Mutating a nanobody against a Mycobacterium marinum DUF6197 family protein

The chemical problem on this DUF6197 family protein from Mycobacterium marinum is how to cover an uneven surface, where aromatic side chains on strands lie beside small aliphatic ones on a helix, with charged and polar groups close by. All structures and binding outcomes here are computational estimates, and none has been measured.

Target: MSENTAADVLQALSLAREFLGRQPELPKGEAFKWINHWPCLCIVAAITAVSPTSRIRDGALDATRRALPRRFSRIEDYNDQATISEARELLQRAKDHALAVRVA

Starting nanobody: QVQLVESGGGLVQAGGSLRLSCTASGRTDGIALMAWFRQAPGKEREFLATVVGVGGLTYYMDSVKGRFTISRDKGKNTVYLQMDSLKPEDTAVYYCTALRYAPEPTPYWGQGTQVTVSS

The two are predicted to dock like this:
């Protein structure tokens, strides 16, 4: 993975985390919900919305999947049990994992 | 600043079809999603459909699912709403919105286009 691609993945994770922080709740069982005049996105949809390319989206999703608690294998399953705060913490851990991979 | 211009509204008989267009201009980098809403006289504005992100993930309200199709021109900042099997109940002003994600999430709205479905 190039240095530019890794930086872009970190930026996508940061933007998704910020996006989730502005919505009133995390949709359950679906990727999108309109609440109180604001679009509410699930974790996967938020990463998708802020990723400029499929490669960056897939890198961010992979980092997020790797940061899941061990009892979860799919981001969607975690999403359906998570609060906004927990989803933001997951994305922060995903950023930390992606940054740590660059350490020699 | 993002400008949104809707077009394609008009008069149509029940059972007919219309295709709405919405083109975003200005600072269009970072648009996370585009969506269609409508507002009938005396009613609250109603979400209809949205397209999200690079993969074109779509979502629809149940009331229009199967009759309306949202799509996006990959090479343009244009979103379409294909409306088939139109009913008088679909009469409304149709609004386009875009949500730009950077530097911070910011919603933008068009001025709307009138759709009138006669019986």
């Amino acid at each position: 993975m190039s240095e530019n691609t890794a930086a872009d993945v970190l930026q996508a994770l940061s933007l998704a985390r910020e996006f989730l922080g502005r919505q009133p709740e995390l949709p359950k069982g679906e990727a999108f919900k309109w609440i109180n005049h604001w679009p509410c996105l699930c974790i996967v949809a938020a990463i998708t919305a802020v990723s400029p390319t499929s490669r960056i989206r897939d890198g961010a999703l992979d980092a997020t999947r790797r940061a899941l608690p061990r009892r979860f294998s799919r981001i969607e399953d975690y999403n359906d049990q998570a609060t906004i705060s927990e989803a933001r913490e997951l994305l922060q851990r995903a950023k930390d994992h992606a940054l740590a991979v660059r350490v020699a | 600043q993002v400008q949104l211009v809707e077009s394609g509204g008009g008069l149509v008989q029940a059972g007919g079809s219309l295709r709405l267009s919405c083109t975003a201009s200005g600072r269009t980098d970072g648009i996370a999603l585009m969506a269609w809403f409508r507002q009938a006289p005396g009613k609250e504005r109603e979400f209809l459909a949205t397209v999200v992100g690079v993969g074109g993930l779509t979502y629809y309200m149940d009331s229009v699912k199967g009759r309306f199709t949202i799509s996006r021109d990959k090479g343009k900042n244009t979103v379409y709403l294909q409306m088939d099997s139109l009913k008088p109940e679909d009469t409304a002003v149709y609004y386009c919105t875009a949500l730009r994600y950077a530097p911070e999430p910011t919603p933008y709205w068009g001025q709307g286009t009138q759709v009138t479905v006669s019986s």

Numbering runs sequentially along each chain and follows no antibody scheme. Each step mutates the parent sequence, meaning the best nanobody so far.

1. The mutation p.Leu99Val shortens a CDR3 side chain resting on target Phe19 and Pro39. The outcome is a predicted gain in binding. Valine keeps both partners, while binder Tyr101 loses its hydrogen bond to the backbone of target Val50, so the contacts do not explain the gain. The mutation is carried forward.

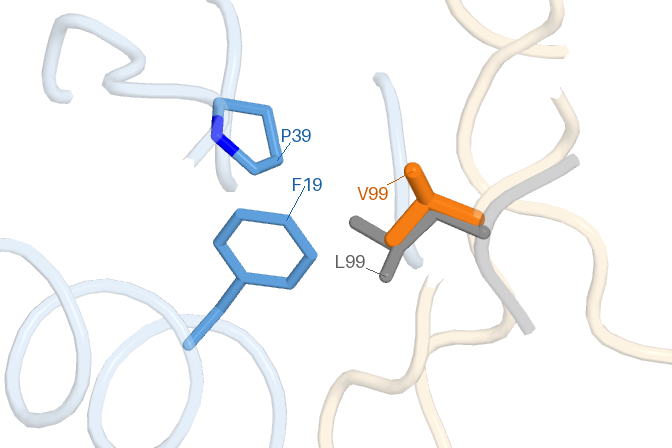
The p.Leu99Val site, with the old side chain gray, the new one orange, and target Phe19 and Pro39 blue. Each close-up shows one of several predicted models, with close polar atoms joined by dashes; the description keeps to bonds found in a majority of the models.

2. In CDR3, p.Tyr101Trp enlarges a ring lying against target Leu15, Phe19 and Val50. In summary, the prediction is a setback, and tyrosine stays. Tryptophan reaches the same residues, but binder Val54 loses target Thr53, so the larger ring may shift how the nanobody sits.

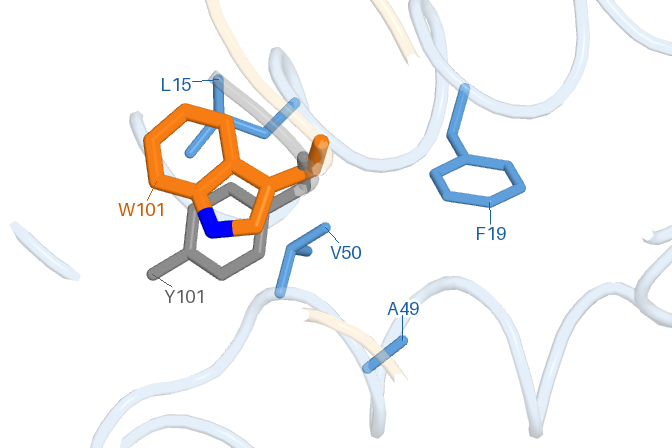
The p.Tyr101Trp site with target Leu15, Phe19, Ala49 and Val50.

3. Next comes p.Ala32Tyr + p.Val52Leu + p.Gly53Met + p.Pro107Trp. Ala32 in CDR1 and Val52 in CDR2 touch target Ala49, binder Gly53 grazes target Thr48 and Ala49, and Pro107 in CDR3 meets target Trp38. I'd call this a heavy loser for predicted binding, and it is dropped. No reliable pose emerges. Crowding around target Ala49 is plausible, but no single mutation can be blamed.

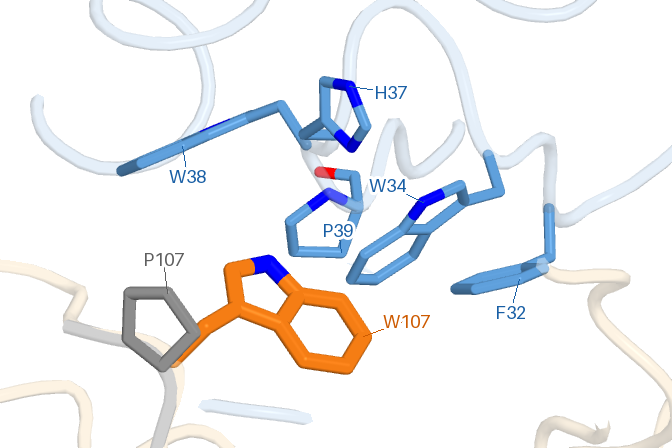
The p.Pro107Trp site, overlaid on the parent pose, with target Trp34, His37 and Trp38.

4. With p.Val54Ile + p.Thr106Tyr, a CDR2 valine on target Pro52 and Thr53 changes alongside a CDR3 threonine that has no lasting target contact. The complex is predicted to form more readily, and both are kept. Ile54 adds target Ser54, while Tyr106 finds no steady partner. Binder Leu33, Phe47 and Leu57 pick up target Pro39, Trp34 and Ala45 respectively, and binder Trp109 leaves Trp34. Broader packing may explain the gain, though the mutations' shares are unresolved.

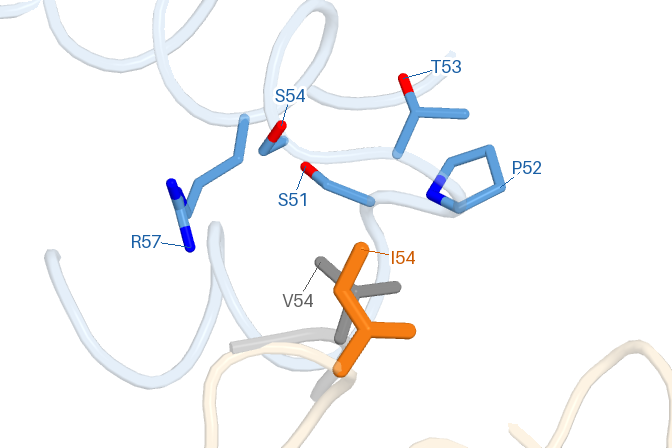
The p.Val54Ile site with target Pro52, Thr53 and Ser54.

5. The mutation p.Val52Ile adds a carbon to a CDR2 side chain touching target Ala49. Relative to the parent sequence, it seems to favor complex formation in the model, and it is kept. Isoleucine also reaches target Phe32 and Ala45, probably filling a nonpolar gap between strand and helix. Binder Tyr59 gains a hydrogen bond to target Glu30, and binder Trp109 returns to target Trp34.

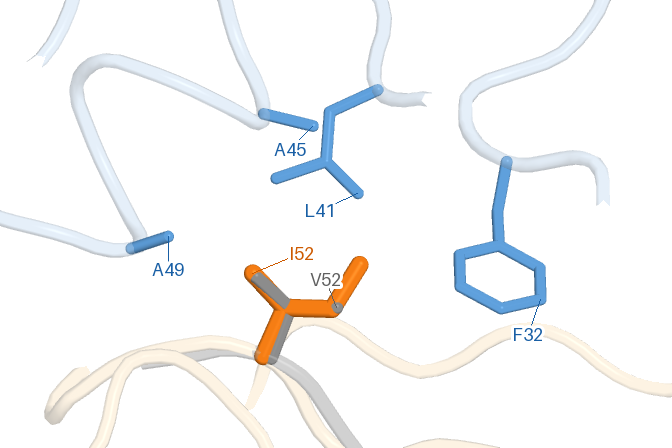
The p.Val52Ile site with target Phe32, Leu41, Ala45 and Ala49.

6. In CDR3, p.Glu104Met replaces a glutamate that began in a salt bridge with target Arg22 but now only brushes it. The outcome is no real change in predicted binding, so the parent sequence stands. Methionine lies against Arg22, perhaps trading a weak charge attraction for packing of similar worth.

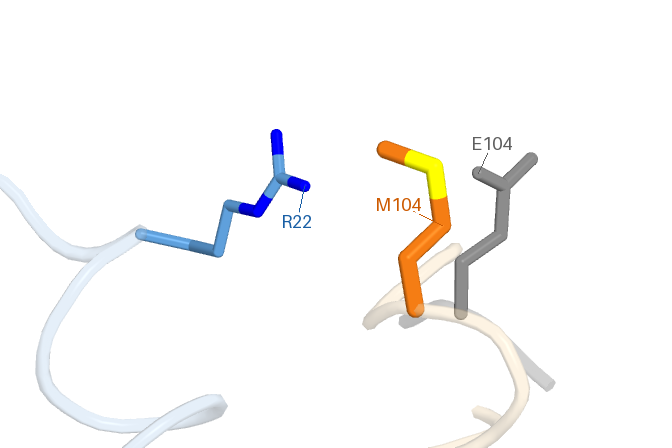
The p.Glu104Met site with target Arg22.

7. The mutation p.Leu33Glu puts a carboxylate where a CDR1 leucine meets target Phe32. The prediction amounts to a large setback, and leucine stays. The nanobody cannot be placed with confidence. A likely reason is the cost of stripping water from a charge beside target Phe32, Pro39 and Leu41, whose side chains offer it no partner.

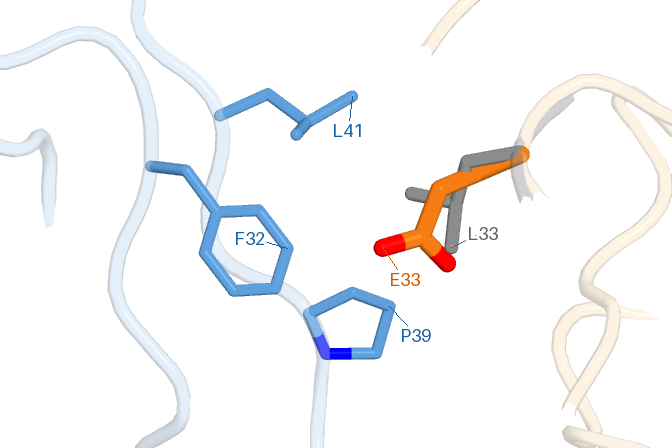
The p.Leu33Glu site, overlaid on the parent pose, with target Phe32, Pro39 and Leu41.

8. The pair p.Ile54Val + p.Val99Phe reverts the CDR2 residue on target Pro52 and Thr53 and enlarges the CDR3 residue on target Pro39. I'd call it a loser for predicted binding, and it is set aside. Val54 keeps those contacts and adds target Arg57, Phe99 still touches only Pro39, and binder Ile52 loses target Ala45. Looser CDR2 packing may contribute, but either mutation could be responsible.

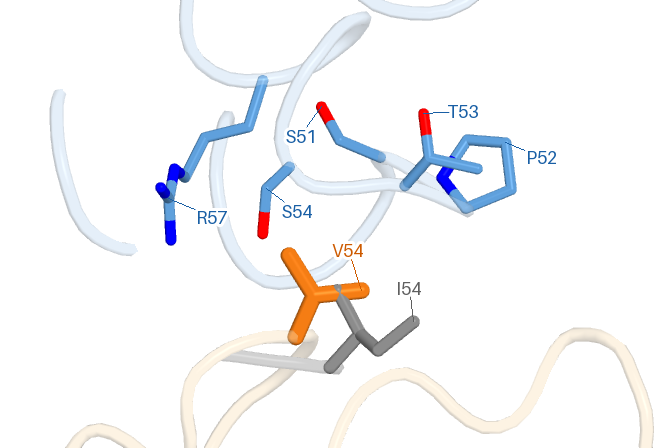
The p.Ile54Val site with target Pro52, Thr53 and Arg57.

9. This step combines p.Ile31Trp + p.Gly53Ile + p.Val99Ile + p.Tyr101Asn. Ile31 in CDR1 and Gly53 in CDR2 skim the target around Ala49. In CDR3, Val99 meets target Pro39, and Tyr101 covers target Leu15, Phe19 and Val50. The complex is expected to form far less readily, and nothing is kept. Without a trustworthy pose, I can only suspect added bulk near the helix and loss of the tyrosine ring.

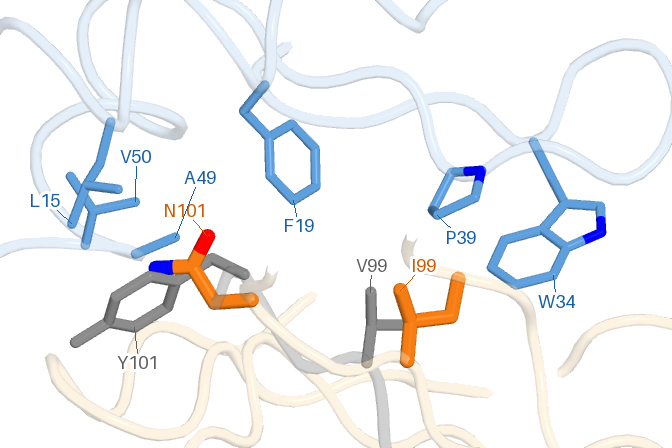
The p.Tyr101Asn + p.Val99Ile sites with target Leu15, Phe19, Pro39 and Val50.

10. Now take p.Gly30Ser + p.Val99Phe + p.Glu104Met + p.Pro105Lys. Gly30 in CDR1 has no steady target partner. In CDR3, Val99 meets target Pro39, Glu104 brushes target Arg22, and Pro105 lies on target Phe19, Arg22 and Trp38. Against the parent sequence, the set is predicted to favor complex formation, and all four are carried forward. Phe99 now contacts target Phe19, Trp38 and Pro39, and Met104 spans target Glu18, Phe19, Arg22 and Trp38. Lys105 only grazes Trp38, Ser30 remains unengaged, and binder Tyr101 gives up Phe19. Met104 was neutral alone and Phe99 belonged to a losing pair, so context seems to matter. Perhaps removing the proline lets both take over its patch.

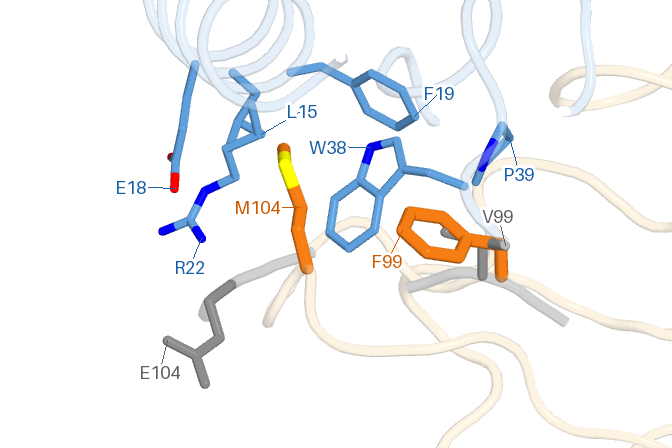
The p.Glu104Met + p.Val99Phe sites with target Glu18, Phe19, Arg22, Trp38 and Pro39.

11. In p.Gly53Tyr + p.Phe99Tyr, tyrosines replace the CDR2 glycine skimming target Thr48 and Ala49 and the CDR3 ring on target Phe19, Trp38 and Pro39. The outcome is a large predicted loss of binding, and neither is kept. No dependable pose results. Position 53 may lack room for a ring, or the new hydroxyl at 99 may be buried without a partner.

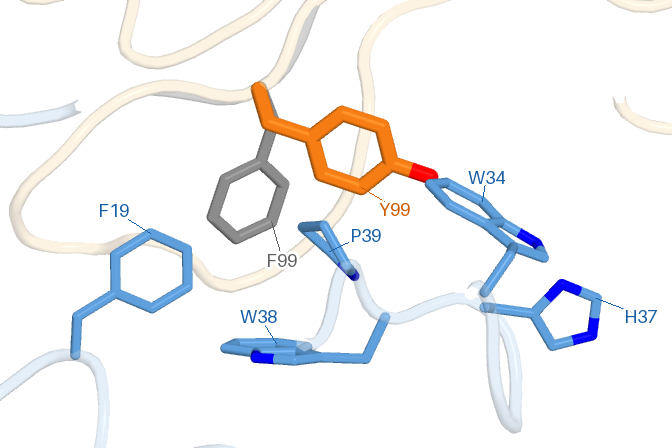
The p.Phe99Tyr site, overlaid on the parent pose, with target Phe19, Trp38 and Pro39.

12. The mutation p.Ile52Tyr alters the CDR2 residue now nestled among target Phe32, Ala45, Thr48 and Ala49. In short, it is a large computed setback, and isoleucine stays. Tyrosine holds only Ala45 and Thr48. Binder Leu57 loses those same residues and binder Tyr101 loses Ala49, although binder Phe47 gains target Trp34. The ring appears too bulky for a space that isoleucine fills well.

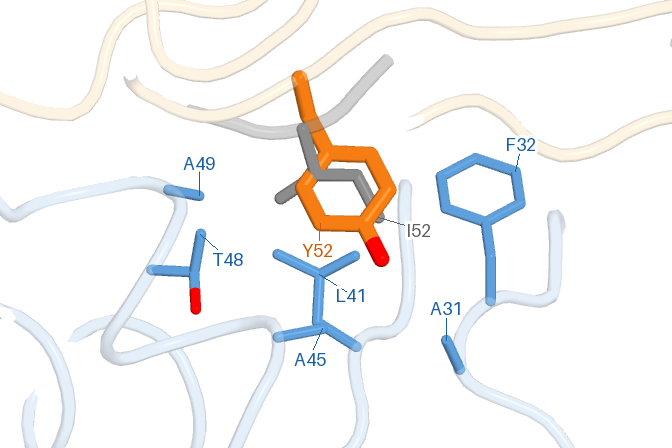
The p.Ile52Tyr site with target Phe32, Ala45, Thr48 and Ala49.

13. The set p.Leu33Ile + p.Leu57Asn + p.Tyr59Ile + p.Tyr101Lys involves every CDR. Beforehand, Leu33 touches target Phe32 and Pro39, Leu57 touches target Ala45 and Thr48, Tyr59 meets target Glu30 and Phe32, and Tyr101 covers target Leu15, Ala49 and Val50. I'd call it a loser by a wide margin in predicted binding, and it is discarded. Ile33 contacts target Phe19, Pro39 and Leu41, and Asn57 hardly reaches target Thr48. Ile59 rests on target Ala31 and Phe32, without the hydrogen bond to Glu30. Lys101 retains only target Val50, hydrogen-bonding to its backbone, while binder Tyr106 gains target Trp38. The lost interactions together probably outweigh the new ones.

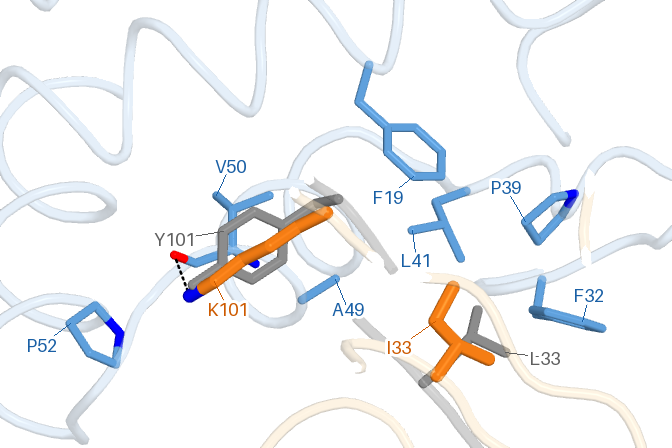
The p.Tyr101Lys + p.Leu33Ile sites with target Phe19, Phe32, Pro39, Leu41 and Val50.

14. In CDR1, p.Ile31Pro replaces a residue in marginal contact with target Ala49. Upon this mutation, the complex is predicted to form far less readily, so the parent sequence stands. Proline makes no lasting contact, binder Ile54 loses target Ser54, and binder Tyr101 loses target Ala49. These small changes hardly explain so large an effect, though proline's restricted backbone may reshape the loop.

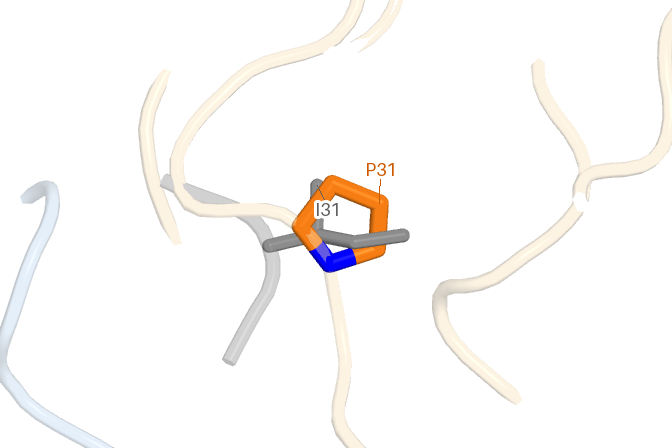
The p.Ile31Pro site, with no target residue near enough to be drawn.

15. The pair p.Thr50Leu + p.Lys105Glu changes a CDR2 threonine against target Phe32 and a CDR3 lysine just reaching target Trp38. Relative to the parent sequence, it seems to strongly disfavor the modelled complex, and it is dropped. Both new residues make the same contacts as the old, which leaves the result unexplained. Either the added bulk or the charge reversal could matter.

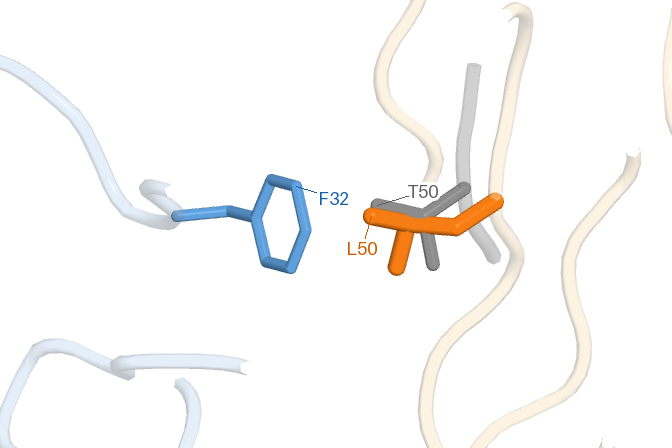
The p.Thr50Leu site with target Phe32.

16. The mutation p.Leu57Ile moves the branch point of a CDR2 side chain on target Ala45 and Thr48. The outcome is essentially unchanged predicted binding, and leucine stays. Ile57 adds target Val44, but binder Ile52 trades target Thr48 for Leu41, and binder Ile54 loses target Ser54. The gains and losses plausibly cancel.

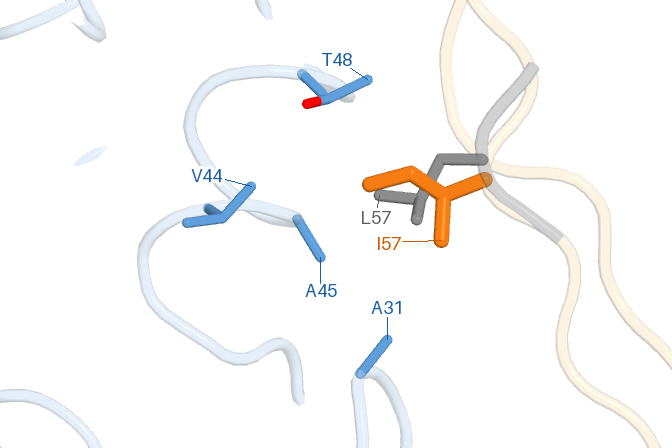
The p.Leu57Ile site with target Val44, Ala45 and Thr48.

17. Here the set is p.Leu33Glu + p.Gly53Asp + p.Tyr59Val + p.Met104His. Leu33 in CDR1 sits on target Phe32 and Pro39. In CDR2, Gly53 skims target Thr48 and Ala49, and Tyr59 engages target Glu30 and Phe32. Met104 in CDR3 spans target Glu18, Phe19, Arg22 and Trp38. I'd call this a severe loser for computed binding, and it is not kept. No convincing pose is found. Since p.Leu33Glu was very damaging alone, it may be enough here, though the others could contribute.

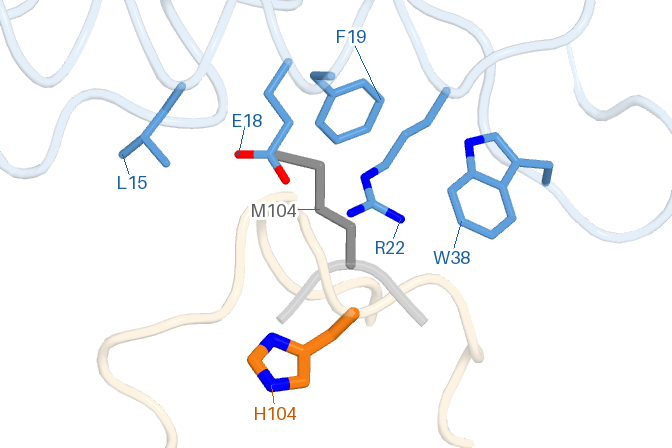
The p.Met104His site, overlaid on the parent pose, with target Glu18, Phe19, Arg22 and Trp38.

The best design comes from step 10. It has a confidently modelled interface and is predicted to bind far better than the starting nanobody, from which it differs by p.Gly30Ser + p.Val52Ile + p.Val54Ile + p.Leu99Phe + p.Glu104Met + p.Pro105Lys + p.Thr106Tyr.

Final nanobody: QVQLVESGGGLVQAGGSLRLSCTASGRTDSIALMAWFRQAPGKEREFLATVIGIGGLTYYMDSVKGRFTISRDKGKNTVYLQMDSLKPEDTAVYYCTAFRYAPMKYPYWGQGTQVTVSS

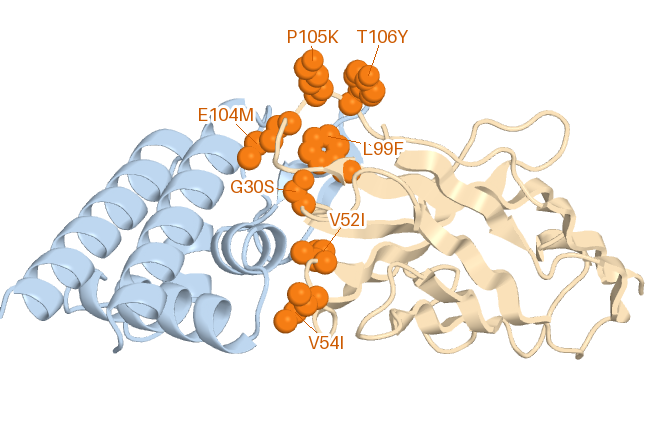
The whole final complex, with the target pale blue, the nanobody pale orange, and side chains that differ from the start as orange spheres.

For this target, the predictions favor closely fitted nonpolar packing. In CDR2, that means isoleucine at 52 between target Phe32 and the Ala45 to Ala49 stretch of helix, leucine or isoleucine at 57, and an aliphatic residue at 54 over target Pro52 and Thr53. The best design also keeps Leu33 against target Phe32, Tyr59 hydrogen-bonded to target Glu30, and framework Phe37 and Trp109 on target Trp34. In CDR3, the predictions favor Tyr101 over target Leu15 and Val50, with Phe99 and Met104 around target Phe19 and Trp38, although that pair is supported only in company with Ser30 and Lys105.

They argue against a carboxylate at binder position 33, tyrosine at 52, tryptophan at 101 and proline at 31. Binder Gly53 looks safest left alone, since every design replacing it fares far worse, though always with other mutations present. Added hydrophobic bulk appears to help only where the site has room for it.